A leucine in a loop beside a largely nonpolar stretch of beta strands marks the binding site on the target, the RCK C-terminal domain of the uncharacterized transporter BPP1579 from Bordetella parapertussis. The binder is a nanobody (VHH), and both chains are numbered sequentially as shown. All structures and binding effects described here are computed, not measured.

Target sequence: PNVDDAGLTAFHPFDLRAYRVENPESIGKTVQQFRTRFPQYQVVNVERGDQLLGPSAETVLQQGDVVALGGRLEEMTANMGMLGPE

Starting nanobody: QVQLQESGGGLVQPGGSLRLSCAASGFTEDGSWFYWVRQAPEKGLEWVSTIREDSMKKYYKDSVKGRFTVSRDNAKNTLYLQMNSLKPEDAAQYYCATFKFRHEKIFGYRGQGTQVTVSS

Co-folded model of the target and the binder:
Amino acid sequence: PNVDDAGLTAFHPFDLRAYRVENPESIGKTVQQFRTRFPQYQVVNVERGDQLLGPSAETVLQQGDVVALGGRLEEMTANMGMLGPE
Amino acid sequence: QVQLQESGGGLVQPGGSLRLSCAASGFTEDGSWFYWVRQAPEKGLEWVSTIREDSMKKYYKDSVKGRFTVSRDNAKNTLYLQMNSLKPEDAAQYYCATFKFRHEKIFGYRGQGTQVTVSS
């Protein structure tokens, strides 16, 4: 198959969104705990101020962090409040 | 409005090199981060590298450190990913992405992607 056919049939559309961590249920949780609860999302990175903390499993989410998430387009609309705001 | 367009993908042999480009247009707010991410068929989205707009901070996924170099040409408003020593597991559709902050809201942008194929 050519690139266009392979791209259309084998490739799932995704969205990238960023969320500020404000939900009390997420504050204090690690990235690994988030991944376990929401395996449909990919944590692309965690920003804290002008630092990039990385998507490390051990990173602990704090209020005000900005989490960059990837996911299938339909999944991104289903759970928008899990980090904040709710 | 930020628009992103990736190019430079192609077919290479293992051990080969490619340089990906991401042409950006529109305003980029202070403190913006530019990301390279990739997606192989039927796999999740994977972070590869990140560079801050001022090029002061650069970050890499562990498996690409020493092989990939992210950079930015401010005069051309273009982001690059130099990929050396390519492996079959690097084959994927590569995207550049950024997030724009306006009035405490966060907007995400990504391009259409460019395909990297590594034949074994």
């Amino acid at each position: 198959p050519n690139v266009d056919d392979a791209g259309l049939t084998a490739f799932h559309p995704f969205d990238l969104r960023a969320y500020r961590v404000e939900n009390p249920e997420s504050i204090g949780k690690t990235v690994q705990q988030f991944r376990t609860r929401f395996p449909q999302y990919q944590v692309v990175n965690v920003e804290r101020g002008d630092q990039l903390l990385g998507p490390s499993a051990e990173t602990v989410l704090q209020q005000g962090d900005v989490v960059a998430l990837g996911g299938r387009l339909e999944e991104m609309t289903a759970n928008m409040g899990m980090l904040g705001p709710e | 409005q930020v628009q992103l367009q990736e190019s430079g993908g192609g077919l290479v042999q293992p051990g080969g090199s490619l340089r990906l480009s991401c042409a950006a247009s529109g305003f980029t707010e202070d403190g913006s981060w530019f990301y390279w991410v990739r997606q192989a068929p039927e796999k999740g989205l994977e972070w590869v590298s990140t560079i801050r707009e001022d090029s002061m901070k650069k970050y890499y996924k562990d498996s690409v450190k020493g092989r990939f170099t992210v950079s930015r040409d401010n005069a051309k408003n273009t982001l690059y990913l130099q990929m050396n020593s390519l492996k079959p597991e690097d084959a994927a559709q590569y995207y550049c992405a950024t997030f724009k902050f306006r009035h405490e809201k966060i907007f995400g942008y990504r391009g259409q992607g460019t395909q990297v194929t590594v034949s074994s």

That leucine, target L52, lies against binder W33 of CDR1 and T50 and Y59 of CDR2. Nearby, binder Y35 hydrogen-bonds to target E47, and binder R52 forms a salt bridge with target D50. From CDR3, F99 covers target strand residues L16, R17 and A68, while I106 rests on target A18. Framework residues L45, Y95 and R110 gather around target F14. Each design is made from, and compared with, the best so far, called the incumbent.

The predicted interaction of the E29->F/F99->I variant loses strength against the incumbent. Binder E29 in CDR1 has no stable target contact to give up, whereas F99 covers target L16, R17 and A68. The variant cannot be placed reliably on the target, so contacts cannot apportion the loss between the edits.

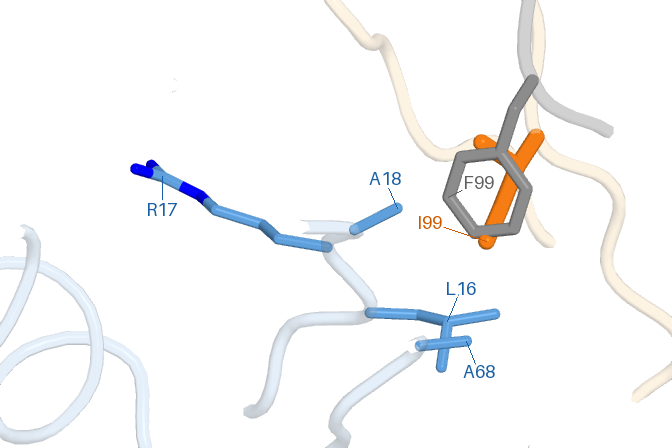
Binder F99->I near target L16, R17, A18 and A68, with the old side chain gray, the new one orange and target residues blue. The close-ups each come from a single predicted structure, whose polar contacts are dashed; the description keeps to bonds found in a majority of the models.

Against the target, F99->V makes for a worse binder in the prediction. Valine only grazes target A18, the pose shifts, and binder I106 loses its own contact with that alanine. A short, branched side chain probably cannot span the surface that the ring covers.

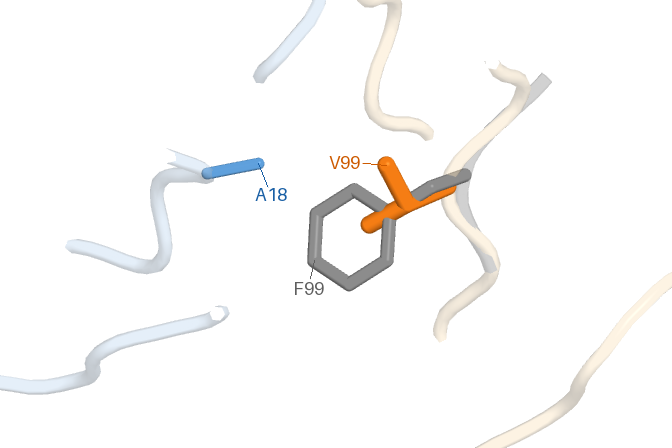
Binder F99->V beside target A18, with the old binder overlaid on the new pose.

With G108->L, binding would probably be about the same. The CDR3 glycine hardly reaches target L16, while leucine lies against both L16 and R17. In the shifted pose, however, binder F99 leaves target L16, so the new packing may simply replace the old. The edit is not kept.

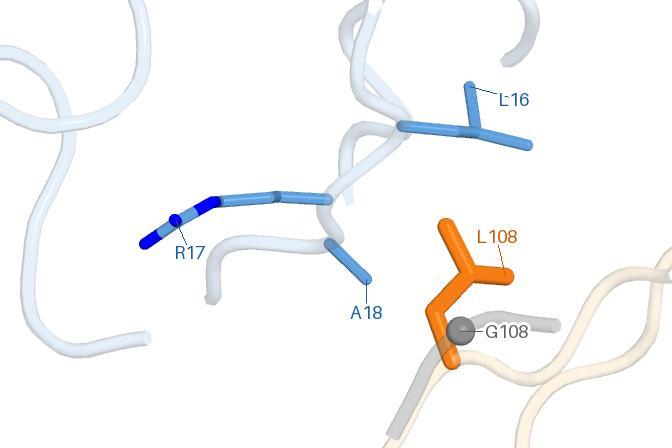
Binder G108->L with target L16, R17 and A18.

The modelled interaction of the K105->G/G108->A variant gains strength over the incumbent. In CDR3, K105 has no stable partner and its replacement only brushes target E86, while A108 makes a backbone hydrogen bond to target N2. The pose adjusts, bringing binder W33 against target D50 and giving binder L45 a backbone hydrogen bond to target Q42. Neither edit can be credited alone, and both are carried forward.

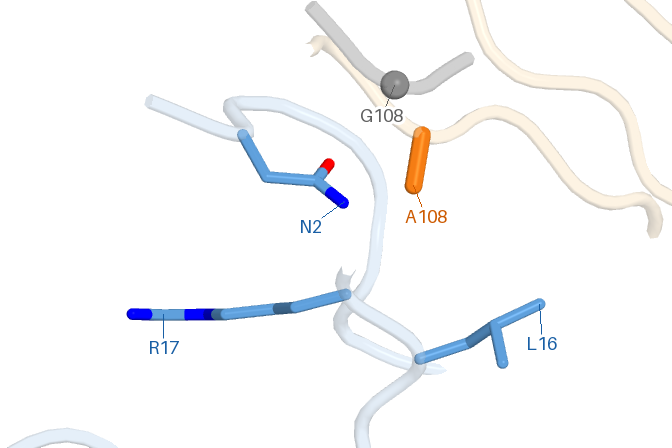
Binder G108->A with target N2, L16 and R17.

Y59->K makes for a weaker predicted binder. Lysine retains the tyrosine's contact with target L52 and adds a hydrogen bond to the target L53 backbone. Yet the pose moves, and binder W33 no longer lies against target E47 and D50. The flat ring may seat this target loop better than a flexible chain does.

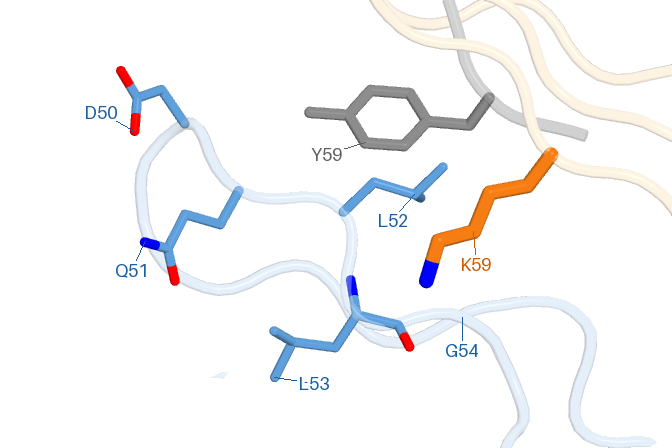
Binder Y59->K with target D50, Q51, L52, L53 and G54.

If I106->Y were made, binding would probably be severely compromised. Isoleucine rests on target A18 and Y19, whereas tyrosine meets A18 and A68 and hydrogen-bonds to the R17 backbone. The nanobody repositions, and its W33 and Y35 lose interactions with target E47, suggesting that the larger ring fits only at a cost elsewhere.

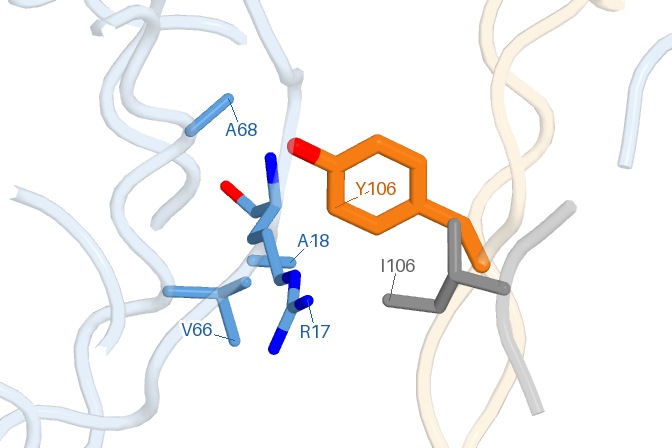
Binder I106->Y with target R17, A18, V66 and A68, the old binder overlaid on the new pose.

The computed interaction of the I106->L variant loses much of the incumbent's strength. No reliable pose emerges to compare with the isoleucine's packing against target A18 and Y19. Because leucine matches isoleucine in size and nonpolar character, the position of the branch may matter here.

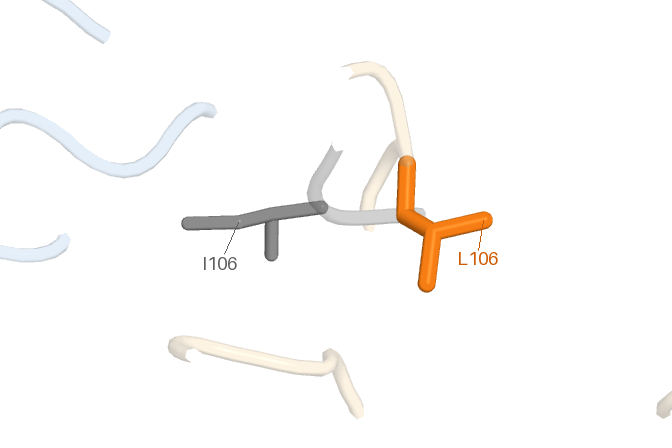
Binder I106->L, with the old binder overlaid on the new pose and no target residue near enough to draw.

Against the target, D54->S is predicted to make a better binder. Neither aspartate nor serine at this CDR2 position holds a lasting target contact, so contacts do not explain the gain. Removing a negative charge near target D50 might ease repulsion. The edit joins the incumbent.

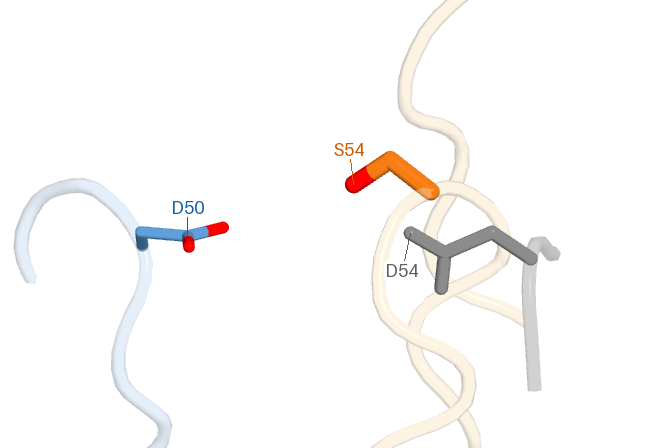
Binder D54->S with target D50.

If F99->I were made alone, binding would probably be compromised. Phenylalanine now spans target L16, R17, A18 and A68, of which isoleucine retains only A18. As with valine, nonpolar character seems insufficient without the reach of the ring.

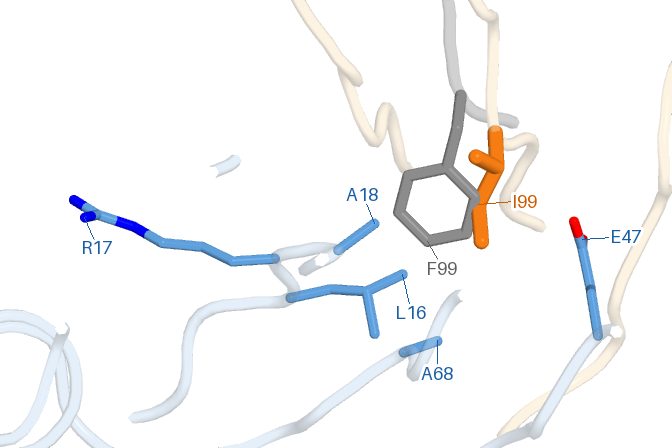
Binder F99->I with target L16, R17, A18, E47 and A68.

The predicted interaction of the I106->Y variant, now on the S54 background, loses strength against the incumbent. Isoleucine here nestles among target A18, Y19, V66 and E86. Tyrosine gains a backbone hydrogen bond with target A18 and a hydrogen bond to R20, but keeps only the A18 packing, and binder F101 leaves target V66. The polar bonds apparently do not repay the lost fit.

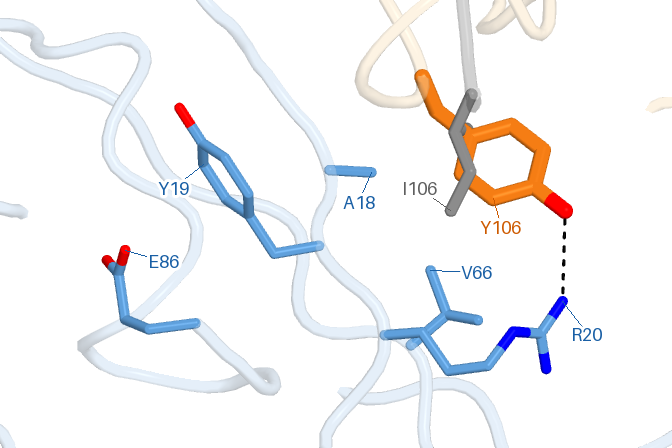
Binder I106->Y with target A18, Y19, R20, V66 and E86.

F101->K makes for a stronger binder in the model. The CDR3 phenylalanine touches target V66, and lysine preserves that contact while adding a salt bridge to target E47. Its hydrocarbon stem and charged tip plausibly suit a spot where nonpolar and acidic strand residues lie close together. The edit is carried forward.

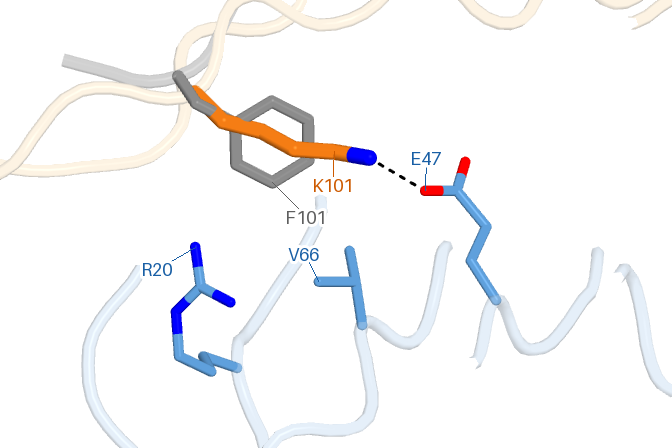
Binder F101->K with target R20, E47 and V66.

With T50->W/I106->V, binding would probably be greatly weakened. Tryptophan extends the threonine's contact with target L52 to N45 and G54. Valine keeps target A18 and V66 but gives up Y19, R20 and E86, including a backbone hydrogen bond with E86. The pose shifts and binder W33 loses its bond to target E47. Either edit could contribute.

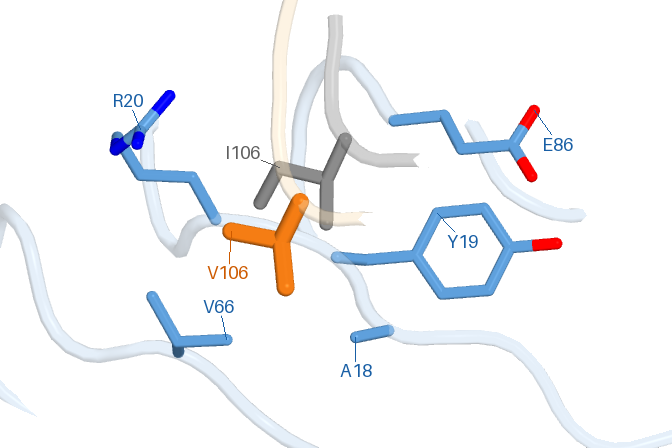
Binder I106->V with target A18, Y19, R20, V66 and E86.

The modelled interaction of the Y59->G/F99->A variant is far weaker than the incumbent's. With both rings gone, binder G59 scarcely reaches target L52, and binder A99 only skims target L16, R17 and A18. The altered pose also breaks the bond from binder Y35 to target E47. Lost packing is the likely cause, though the share of each edit is unresolved.

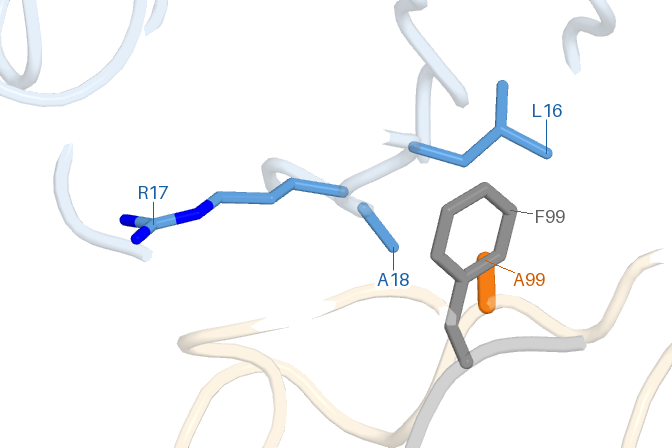
Binder F99->A with target L16, R17 and A18, the old binder overlaid on the new pose.

Against the target, W33->K/Y59->L makes for a much worse predicted binder. Tryptophan hydrogen-bonds to target E47 and lies across E47, D50, Q51 and L52. Lysine forms a salt bridge with target E47 and keeps L52, but leaves D50 and Q51. Binder L59 makes only glancing contact with target L52 to G54, and the pose moves. The charge pair appears unable to replace the aromatic surfaces.

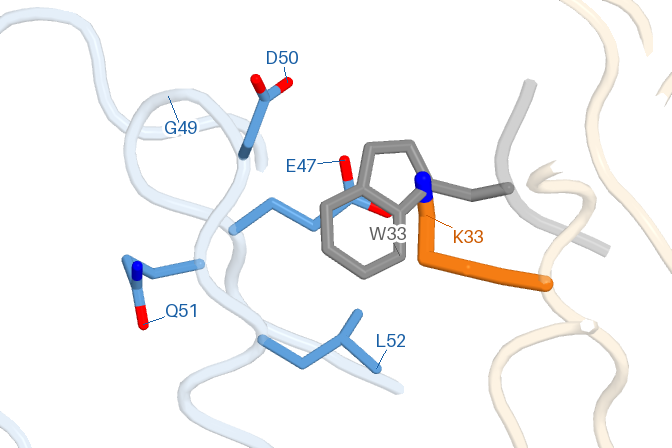
Binder W33->K with target E47, G49, D50, Q51 and L52.

If Y59->W/I106->V were made, binding would probably be impaired. Tryptophan keeps target L52, bonds to its backbone and also reaches Q51. Valine, however, retains only a faint touch on target E86, and binder K101 loses target E47 and V66. The CDR3 losses may outweigh the added CDR2 contacts.

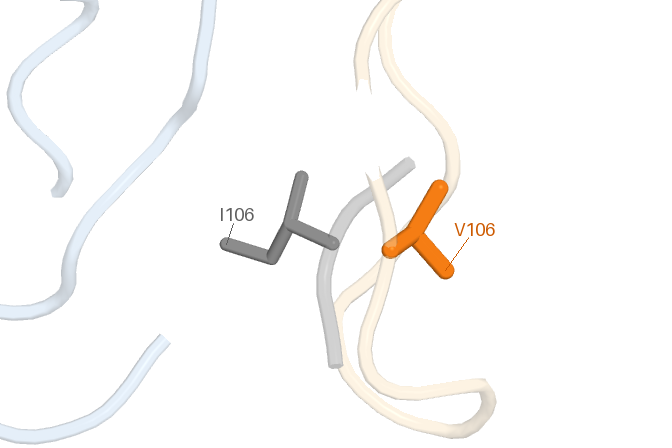
Binder I106->V, with the old binder overlaid on the new pose and no target residue within drawing range.

The computed interaction of the variant with I106->V alone loses strength against the incumbent. Of the isoleucine's partners only target E86 remains, and binder K101 slips off target V66. Removing a single methyl group thus seems to unsettle CDR3. By comparison, T50->W probably deepens the loss in its paired design, while Y59->W does not rescue it.

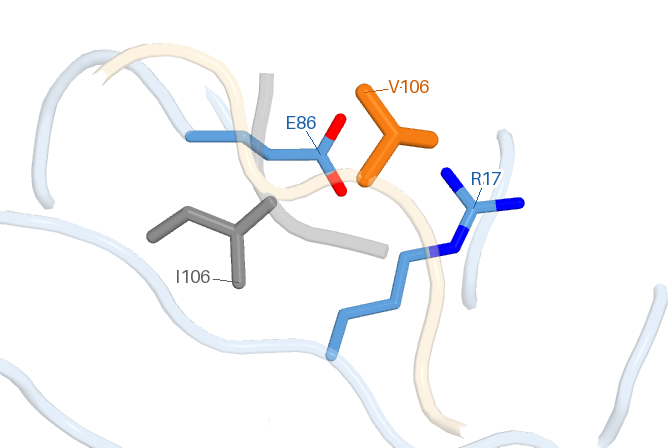
Binder I106->V with target R17 and E86, the old binder overlaid on the new pose.

W33->R/F99->W is expected to make a far poorer binder. Arginine forms a salt bridge with target E47 but abandons D50, Q51 and L52. Binder W99 keeps target A18 while trading L16 and A68 for E47 and V66. In the shifted pose, binder R52 also pairs with target E47. Converging on this glutamate apparently cannot replace broad packing, although the edits are not separated.

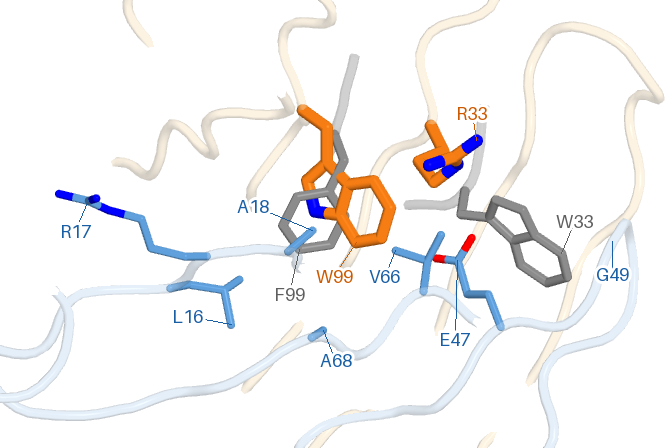
Binder W33->R/F99->W with target L16, R17, A18, E47, G49, V66 and A68.

With W33->S, binding would probably be sharply reduced. Serine only brushes target L52 and loses the tryptophan's hold on E47, D50 and Q51. The salt bridge from binder R52 to target D50 also disappears, as does the contact of binder F99 with target A18. This isolated edit suggests that the indole both covers the loop and steadies neighbouring interactions.

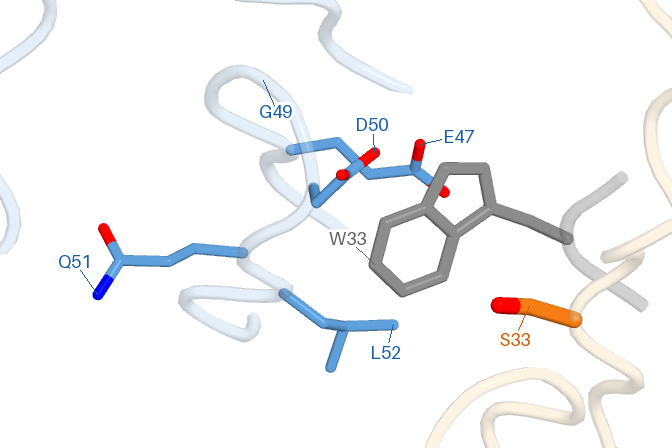
Binder W33->S with target E47, G49, D50, Q51 and L52.

The best design overall carries D54->S/F101->K/K105->G/G108->A. It is predicted to bind far better than the starting nanobody, and its interface is modelled with confidence.

Final nanobody: QVQLQESGGGLVQPGGSLRLSCAASGFTEDGSWFYWVRQAPEKGLEWVSTIRESSMKKYYKDSVKGRFTVSRDNAKNTLYLQMNSLKPEDAAQYYCATFKKRHEGIFAYRGQGTQVTVSS

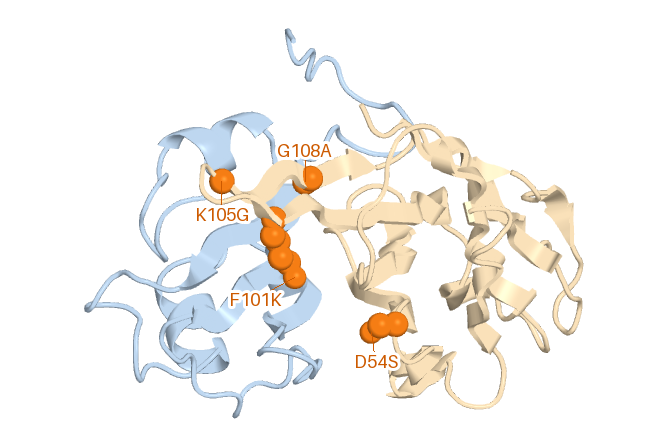
The final complex, with the target pale blue, the binder pale orange and side chains that differ from the start as orange spheres.

The predictions favor a binder that covers both the target's L52 loop and the strand surface around A18. At the loop, they favor tryptophan at binder position 33, which combines broad packing with a hydrogen bond to target E47, supported by binder Y59, a small T50 and the R52 salt bridge. On the strands, they favor phenylalanine at binder position 99 and isoleucine specifically at 106, with lysine at 101 reaching both target V66 and E47. Binder Y35 and W47 cover target V44, and framework L45, Y95 and R110 surround target F14, though no edit tests these positions. Binder S54 and the G105/A108 pair are also favored, for less certain reasons.

The predictions disfavor shrinking binder W33 or F99, placing lysine at 59, or exchanging I106 even for its close relatives leucine and valine. New hydrogen bonds and salt bridges appear most useful when the existing packing survives alongside them.